# Shaping an antibody against a Panacea domain protein

The target is an antitoxin SocA-like Panacea domain-containing protein from Bacillaceae: MNMVYSAMDVANYIIQQSLANEKPISNLKLQKILYYLQARYLVDYGKPLFNDDIQKWKYGPVVKSVYHEYKNYGSSAIRNVSSILNVETDDAGKIKDIRFEPFDDSCLLPSDKDIIFETVKNLNKFGAFELVGFTHEHSIWKDHEREILLNISEPYTTKEIEDFFKNNKQEQIWLH

The starting binder is an antibody Fv: VH: QVQLVQSGAEVKKPGSSVKVSCKASGGTFGTELFSWVRQAPGQGLEWMGGILPSIGKANYAQKFQGRVTITADESSAYMELSSLRSEDTAVYYCATEQKIDFLYLLKYWGQGTLVTVSS VL: DIQMTQSPSTLSASVGDRVTITCRASQNLIDAIAWYQQKPGKAPNLLIYKASTLHTGVPSRFSGSGSGTEFTLTISSLQPDDLATYYCQQLFQDDTFGQGTKVEVK

Modelled complex:
């Protein structure tokens, strides 16, 4: 059974695995991998992998919260998985405790970890800018180019991602 | 070649509003994007916002959100700044962007409009 | 909004000197940065875009480098015509400018 995760948990797992494999990735490449993972899950299972919006930005699809978390690396490969903020509240919703904890990948099901690993492996043959170029040719980005360039576009919908990749199977680059 | 001609200098009292116009001519018809940039005396350039006239949508810098309104018609852009303060004294430039690759660049600039805010 | 921090604020150099101006962004711009030259009383002129691409007609002594959050404009041999104020501008979102670097003759 597939869970719907936060994009941050999925991203941190990808970073953790990239560091363990001694193939660290940049923030830009991470964003493209998240986009293609979401597309894979929508195509294969009809359900998103994560619940966060994917924004249409000048450099292609971006999950805003993940991008901003890792912005301090600039164009450099990400070297550490960020700690997770935990807020504990009482029954009335008042803040009881605030702490930062290390990322724990037990939030992800083993079956989802396997799909993420396979997808990252297959996408790693493409550079970050190569992936950007592919997304710029997708109609769901390209038809909104002017709004994207002014930074006033709406996020991708899960329906438009699912429909695009189902109707353009050549763009399912996670398969090879 | 695009030319941008702006309205003339203005003197305003604090608390009032100013509306600066920018008329595009020459080059290709239907300039895709207008931006407004101001420069206080002896200070740097400050982007205020921009508009895509073909769809009538604007985006504003956070500093000016709620005080600036940018509009356009078929050949002109307009910037209105409300609740004026002495700190708003500046030269206001319109600029139109040219798309190069997937970026817009501020290539063509108007002559600037001095707005002076004093009691 | 993305913050752009430019250094130094003023730079004094002699004709023929190598001049370097730095711009730092509050978030990753990739290569979405432009550099402008502004002479007194005039509108800015575009010099460099996409961090390192020279705009048409700009002398080859101008160059740009950097990516992500830190970028540089270099004038390899300063000429009298290069005495101006220089601005970086992020093009990633909202087109924010750096505060400028005034280049003066020593």
């Amino acid at each position: 059974m597939n869970m719907v995760y936060s994009a941050m948990d999925v991203a941190n797992y990808i970073i953790q695995q990239s560091l363990a494999n001694e193939k660290p990735i940049s923030n830009l490449k991470l964003q493209k991998i998240l986009y293609y993972l979401q597309a894979r899950y929508l195509v294969d299972y009809g359900k998103p992998l994560f619940n966060d919006d994917i924004q249409k930005w000048k450099y292609g699809p971006v999950v805003k919260s993940v991008y901003h978390e890792y912005k301090n690396y600039g164009s450099s490969a990400i070297r550490n998985v960020s700690s997770i903020l935990n807020v504990e509240t009482d029954d009335a919703g008042k803040i009881k405790d605030i702490r930062f904890e290390p990322f724990d990948d037990s939030c992800l099901l083993p079956s989802d970890k396997d799909i993420i690993f396979e997808t990252v492996k297959n996408l790693n043959k493409f550079g970050a800018f190569e992936l950007v170029g592919f997304t710029h040719e997708h109609s769901i980005w390209k038809d909104h180019e002017r709004e994207i360039l002014l930074n006033i576009s709406e996020p991708y919908t899960t329906k438009e991602i699912e429909d695009f990749f189902k109707n353009n199977k050549q763009e399912q680059i996670w398969l090879h | 070649q695009v030319q941008l001609v702006q309205s003339g200098a203005e003197v305003k009292k604090p608390g009032s509003s100013v509306k600066v116009s920018c008329k595009a001519s020459g080059g290709t018809f239907g300039t895709e994007l207008f931006s407004w940039v101001r420069q206080a005396p002896g200070q740097g350039l400050e982007w205020m916002g921009g508009i895509l006239p073909s769809i009538g949508k604007a985006n504003y810098a956070q500093k000016f959100q709620g005080r600036v309104t940018i509009t356009a018609d078929e050949s002109s852009a307009y910037m209105e700044l409300s609740s004026l303060r002495s700190e708003d004294t500046a030269v206001y430039y319109c600029a139109t962007e040219q798309k190069i690759d997937f970026l817009y660049l501020l290539k063509y600039w108007g002559q600037g409009t001095l707005v002076t805010v004093s009691s | 909004d993305i913050q752009m921090t430019q250094s130094p604020s003023t730079l004094s150099a002699s004709v023929g000197d190598r001049v370097t101006i730095t711009c730092r962004a509050s978030q990753n711009l990739i290569d979405a940065i432009a550099w402008y030259q502004q002479k007194p009383g005039k509108a800015p002129n575009l010099l460099i875009y996409k961090a390192s691409t020279l705009h048409t007609g700009v002398p080859s002594r101008f160059s740009g480098s950097g990516s992500g959050t830190e970028f540089t404009l270099t004038i390899s041999s300063l000429q009298p015509d290069d005495l101006a104020t220089y601005y970086c501008q992020q093009l990633f979102q909202d087109d924010t400018f750096g505060q400028g670097t005034k280049v003066e003759v020593k």

Heavy and light chain residues carry the prefixes H: and L:, and target residues carry none. Numbering is sequential along each chain. Every structure and every verdict on binding here comes from computation, not experiment.

The site includes a helical stretch where charged E145, R146 and E147 adjoin hydrophobic L149 and L150. It also offers loop residues such as K58, Y59, G74 and S75, and the rings of Y67, F129 and H136. Each trial is compared with the parent, the best design so far.

## Trial 1: H:K57→I/H:Y104→W

What happens with isoleucine in CDR-H2 and a larger ring in CDR-H3?

Predicted affinity is lower. In the parent, H:K57 forms a salt bridge with E147 and rests against I152, while H:Y104 lies on L149. The variant cannot be placed reliably, so the lost charge pair and crowding by tryptophan are only possible causes. The parent stays.

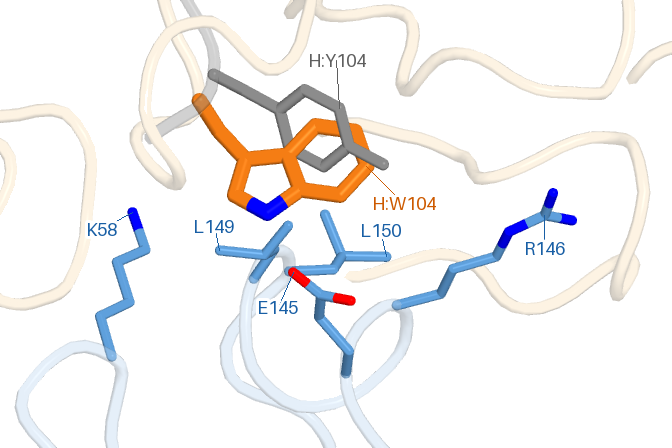
H:Y104→W is overlaid on the parent's pose near E145, L149 and L150, with the old side chain gray, the new one orange and target residues blue. The close-ups each come from a single predicted structure, whose polar contacts are dashed; a bond that most other predictions lack is treated as absent in the text.

## Trial 2: H:G50→E

How does the design fare when a CDR-H2 glycine becomes glutamate?

The predicted effect is negative, and glycine is kept. H:G50 just grazes L150, and the variant has no dependable binding geometry. A charge may be costly to bury beside that hydrophobic side chain.

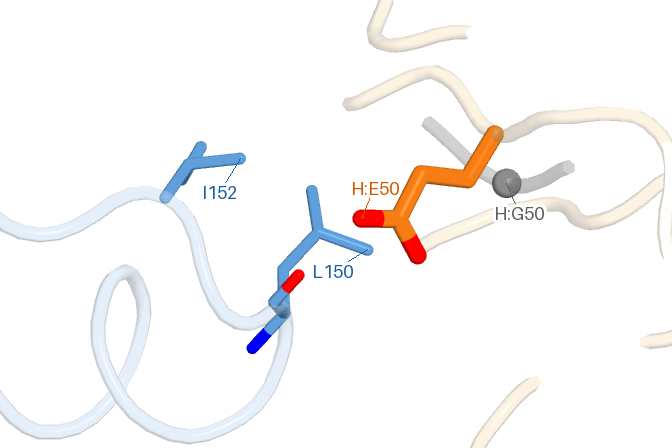
H:G50→E is laid onto the parent's pose beside L150 and I152.

## Trial 3: H:N59→Y/H:Y104→K/L:I30→T/L:D31→H

What comes of changing CDR-H2, CDR-H3 and CDR-L1 together?

The combination has lower predicted affinity and is dropped. In the parent, H:N59 hydrogen-bonds to the L150 backbone, H:Y104 meets L149, L:I30 leans on Y59, and L:D31 hydrogen-bonds to Y59. Lysine seems a poor partner for hydrophobic L149, but the new pose is uncertain and no single mutation can be blamed.

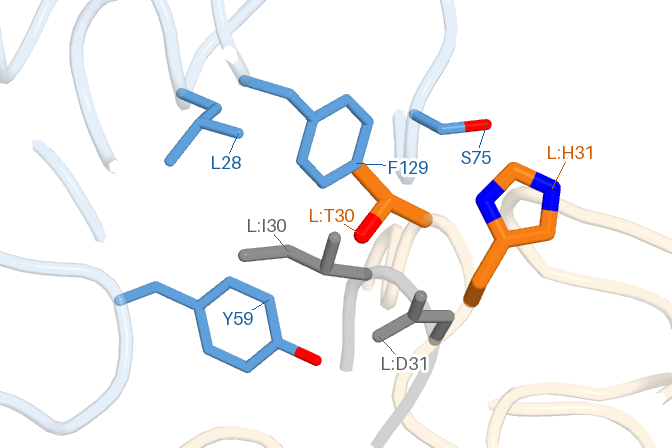
L:I30→T/L:D31→H is overlaid on the parent's pose near target residues L28, Y59, S75 and F129.

## Trial 4: H:G50→P/L:I30→Y/L:D31→S/L:D95→G

And if proline enters CDR-H2 alongside three light chain mutations?

Predicted affinity falls, leaving the starting design as parent. L:I30 and L:D31 originally engage Y59, while H:G50 and L:D95 only brush L150 and K58, respectively. Proline restricts a backbone and glycine loosens it, so the loops may change shape, but there is no trustworthy pose to confirm this.

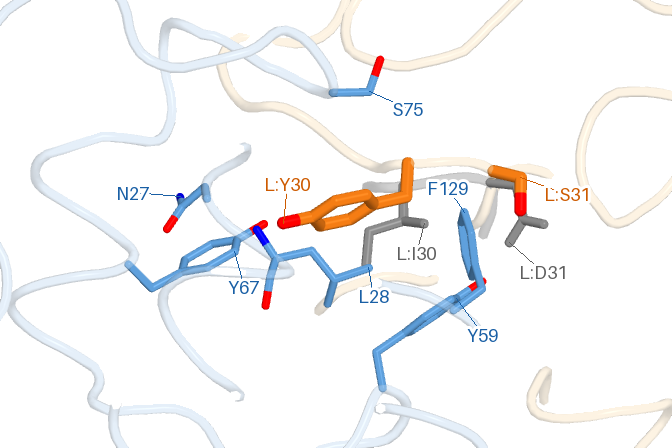
L:I30→Y/L:D31→S is superimposed on the parent's pose near Y59, Y67 and F129.

## Trial 5: H:Y104→F/L:F92→L

What does removing a hydroxyl from CDR-H3 and a ring from CDR-L3 do?

The predicted effect is positive, and this becomes the parent. H:F104 keeps the contact with L149. L:L92 retains Y59 but gives up W57 and Y67, and H:K99 now packs against E145. Phenylalanine may suit the nonpolar surface of L149 better than tyrosine does, although either mutation could account for the gain.

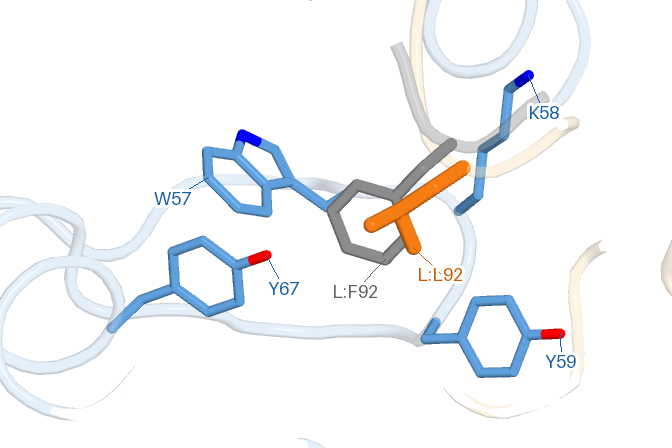
L:F92→L is shown with W57, K58, Y59 and Y67.

## Trial 6: H:L33→V/H:F102→Y/L:I30→S/L:Q93→D

How does a shorter CDR-H1 side chain combine with more polar ones in CDR-H3, CDR-L1 and CDR-L3?

Predicted affinity is much higher, and all four mutations carry forward. H:V33 touches R146 and L149 as well as the original L150. H:Y102 keeps Y59 and trades H136 for F129. L:S30 retains only F129, where isoleucine in the parent also reaches the target's L28, Y59 and G74. L:D93 replaces a backbone hydrogen bond to K58 with a salt bridge to K71.

Elsewhere, H:E97 settles against L149, and H:K99 meets H136 and W141 while losing its E145 salt bridge. Hydrogen bonds from L:D31 to Y59 and L:L91 to K58 also disappear. The new charge pair and wider packing along the helices plausibly outweigh these losses, but no mutation is tested alone.

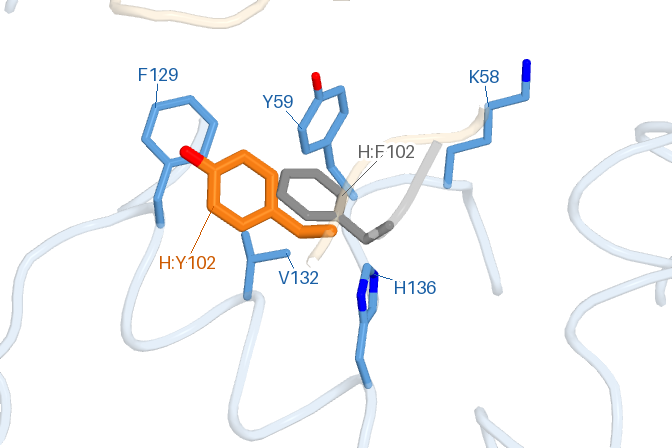
H:F102→Y appears among Y59, F129, V132 and H136.

## Trial 7: H:T31→S/H:N59→A/L:Q27→V/L:L91→F

What if two heavy chain residues shrink while the light chain takes valine and phenylalanine?

The set is rejected, as its predicted effect is negative. H:S31, L:V27 and L:F91 preserve the contacts with R146, G74 and Y59, respectively. H:A59 still touches L150 but lacks the amide that bonds to its backbone, and H:L103 comes away from Y59. Either loss could contribute.

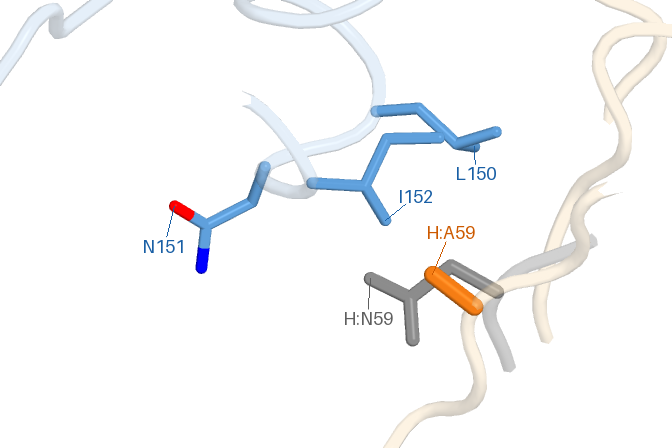
H:N59→A is shown beside L150, N151 and I152.

## Trial 8: H:L103→G

What follows from removing a single CDR-H3 side chain?

Predicted affinity is much lower, so leucine stays. H:L103 lies against Y59, whereas glycine makes no lasting target contact. The cost may come from uncovering the aromatic ring, from making the loop more flexible, or both.

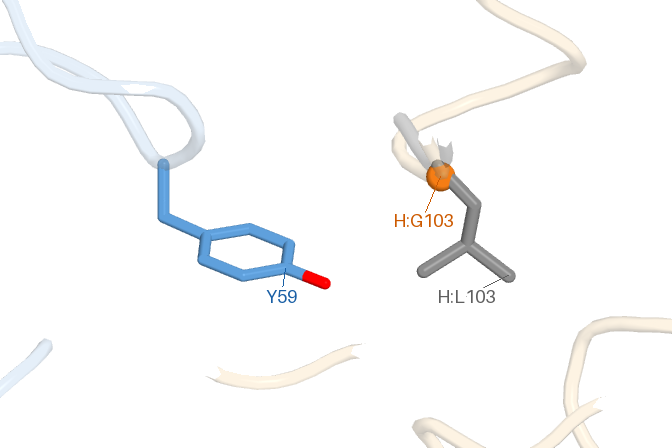
H:L103→G is shown next to Y59.

## Trial 9: H:F104→L/L:L92→Y

How does the interface respond when CDR-H3 loses a ring and CDR-L3 gains one?

The predicted effect is strongly negative, and the parent stands. By now H:F104 contacts K58, W141, E145 and L149, of which leucine reaches only L149. L:Y92 keeps Y59 but loses G74, and both H:V33 and H:E97 leave L149.

New polar contacts, including a salt bridge from H:K99 to E145, do not compensate. The broad H:F104 ring probably fills space that leucine cannot, though L:Y92 may share the blame.

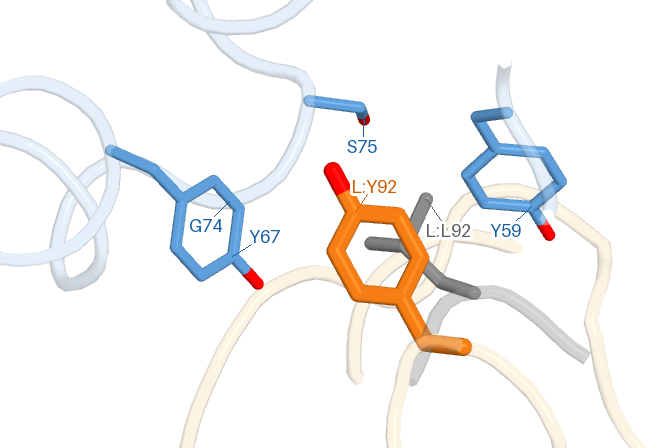
L:L92→Y is drawn with Y59, Y67, G74 and S75.

## Trial 10: H:G30→K/H:L103→G

What happens when the CDR-H3 glycine is paired with a lysine in CDR-H1?

Predicted affinity again drops sharply, and neither mutation is kept. Neither H:G30 nor H:K30 steadily touches the target. The H:L103 contact with Y59 goes, as do the L:L91 backbone hydrogen bond to Y59 and the L:L92 contact with G74. This suggests a disturbance spreading into CDR-L3.

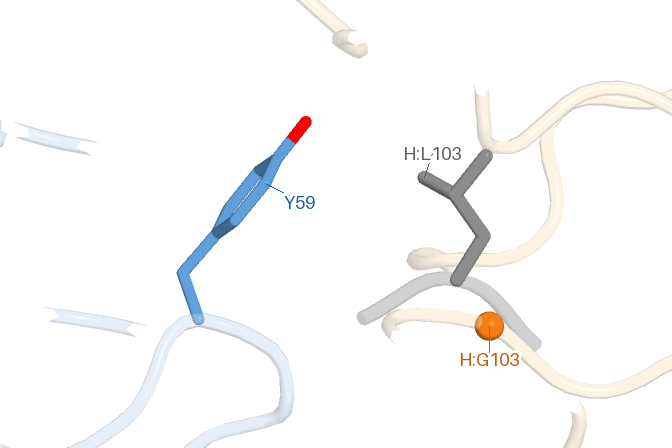
H:L103→G from this pair is drawn with Y59.

## Trial 11: H:Y102→L/L:Q27→K

Where do leucine in CDR-H3 and lysine in CDR-L1 take the design?

Predicted affinity is about the same, so the parent remains. H:L102 holds F129 and exchanges Y59 for H136. L:K27 keeps G74 and adds packing and a hydrogen bond with N72, while L:D93 gains a hydrogen bond to Y67. Gains may offset losses, or both positions may simply be tolerant.

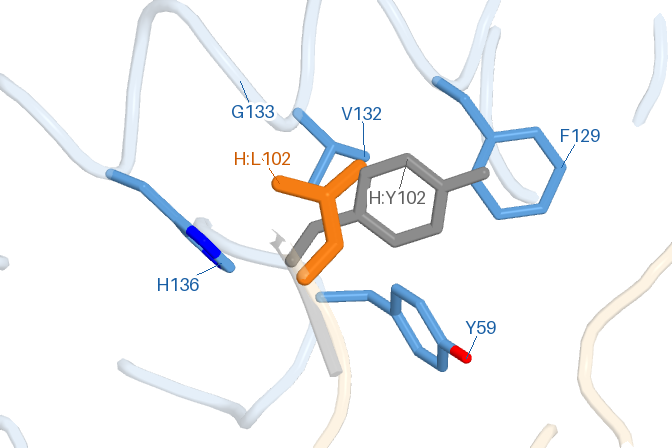
H:Y102→L appears with Y59, F129, V132 and H136.

## Trial 12: L:L29→I

Does swapping a CDR-L1 leucine for its isomer matter?

It does: predicted affinity is higher, and the variant becomes the parent. Both side chains merely skim S75, so direct contact does not explain the gain. Isoleucine branches closer to the backbone and may adjust the neighbouring loops. L:D93 gains a hydrogen bond to Y67, but that bond also appears in trials 9 and 11 without an overall improvement.

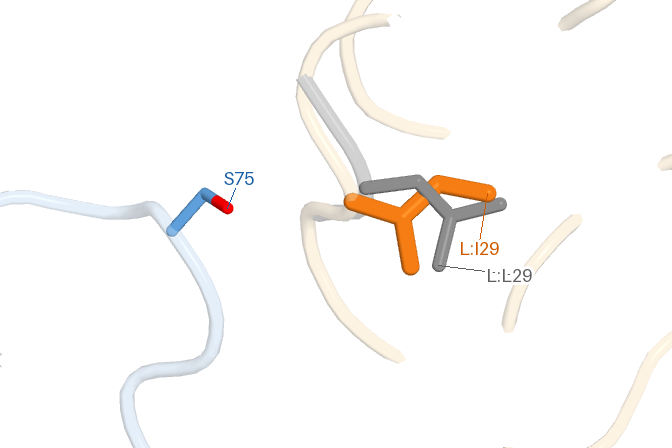
L:L29→I is shown near S75.

## Trial 13: H:T31→N

What does an amide do in place of threonine in CDR-H1?

The predicted effect is roughly neutral, and threonine is retained. Both residues hydrogen-bond to R146 through their own backbone, as serine does in trial 7, which may be why the side chain matters little.

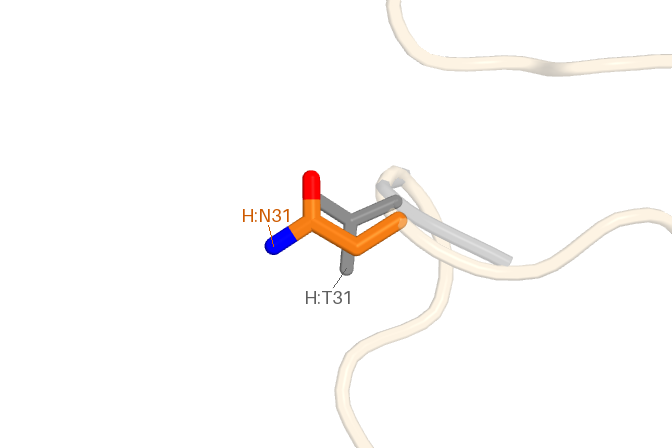
H:T31→N is shown with no target residue close enough to be drawn.

## Trial 14: H:L103→G/L:L92→F

How does glycine in CDR-H3 fare with the original phenylalanine restored in CDR-L3?

The pair is discarded, with far lower predicted affinity. L:F92 holds G74 but loses Y59, and the salt bridge from L:D93 to K71 breaks. H:G103 has no stable contact, yet leucine only grazes Y59 in this parent. Its value may therefore lie partly in supporting loop shape.

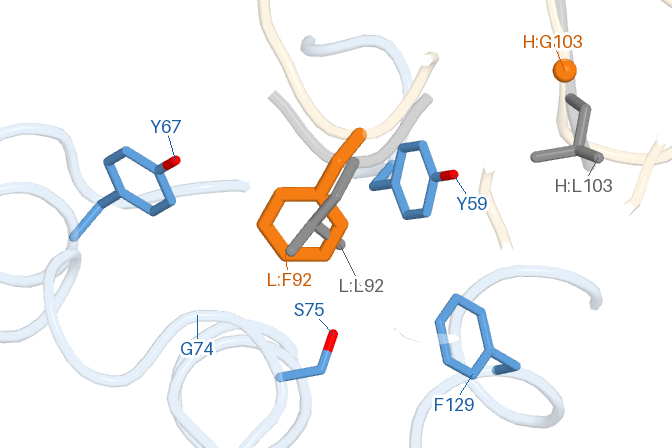
H:L103→G/L:L92→F is drawn with Y59, Y67, G74, S75 and F129.

## The resulting design

The best design comes from trial 12 and has much higher predicted affinity than the start, with a confidently modelled interface. It carries H:L33→V/H:F102→Y/H:Y104→F/L:L29→I/L:I30→S/L:F92→L/L:Q93→D.

Its sequence is: VH: QVQLVQSGAEVKKPGSSVKVSCKASGGTFGTEVFSWVRQAPGQGLEWMGGILPSIGKANYAQKFQGRVTITADESSAYMELSSLRSEDTAVYYCATEQKIDYLFLLKYWGQGTLVTVSS VL: DIQMTQSPSTLSASVGDRVTITCRASQNISDAIAWYQQKPGKAPNLLIYKASTLHTGVPSRFSGSGSGTEFTLTISSLQPDDLATYYCQQLLDDDTFGQGTKVEVK

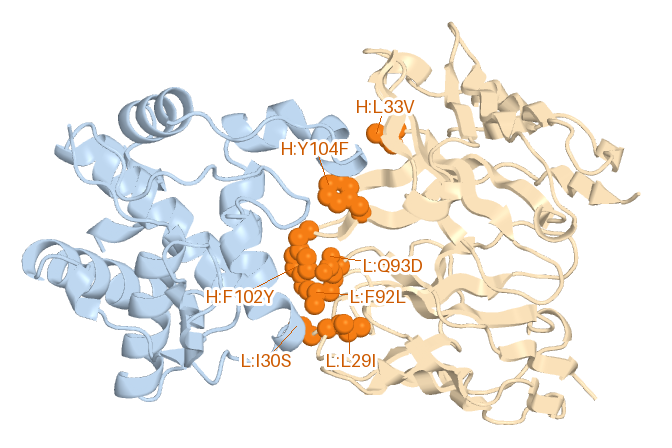
The whole complex shows the target in pale blue and the binder in pale orange, with side chains that differ from the start as orange spheres.

So what does this target want from a binder?

The predictions favor hydrophobic packing around L149, with compact H:V33 and an H:F104 ring that also reaches W141. Around Y59 they favor leucines at H:103 and L:92, with isoleucine at L:29 apparently helping indirectly. Tyrosine at H:102 and a small serine at L:30 meet F129.

Polar partners complete the modelled interface. Acidic side chains answer the target's positive charges: H:E32 pairs with R146, H:E97 and L:D95 with K58, and L:D93 with K71. H:N59 bonds to the L150 backbone, H:K99 to H136, and L:N28 to S75 and S76.

The predictions argue most firmly against glycine at H:103, and also against glutamate at H:50. With less certainty, because those mutations come in groups, they disfavor replacing H:F104, removing the H:N59 amide, or putting an aromatic ring at L:92.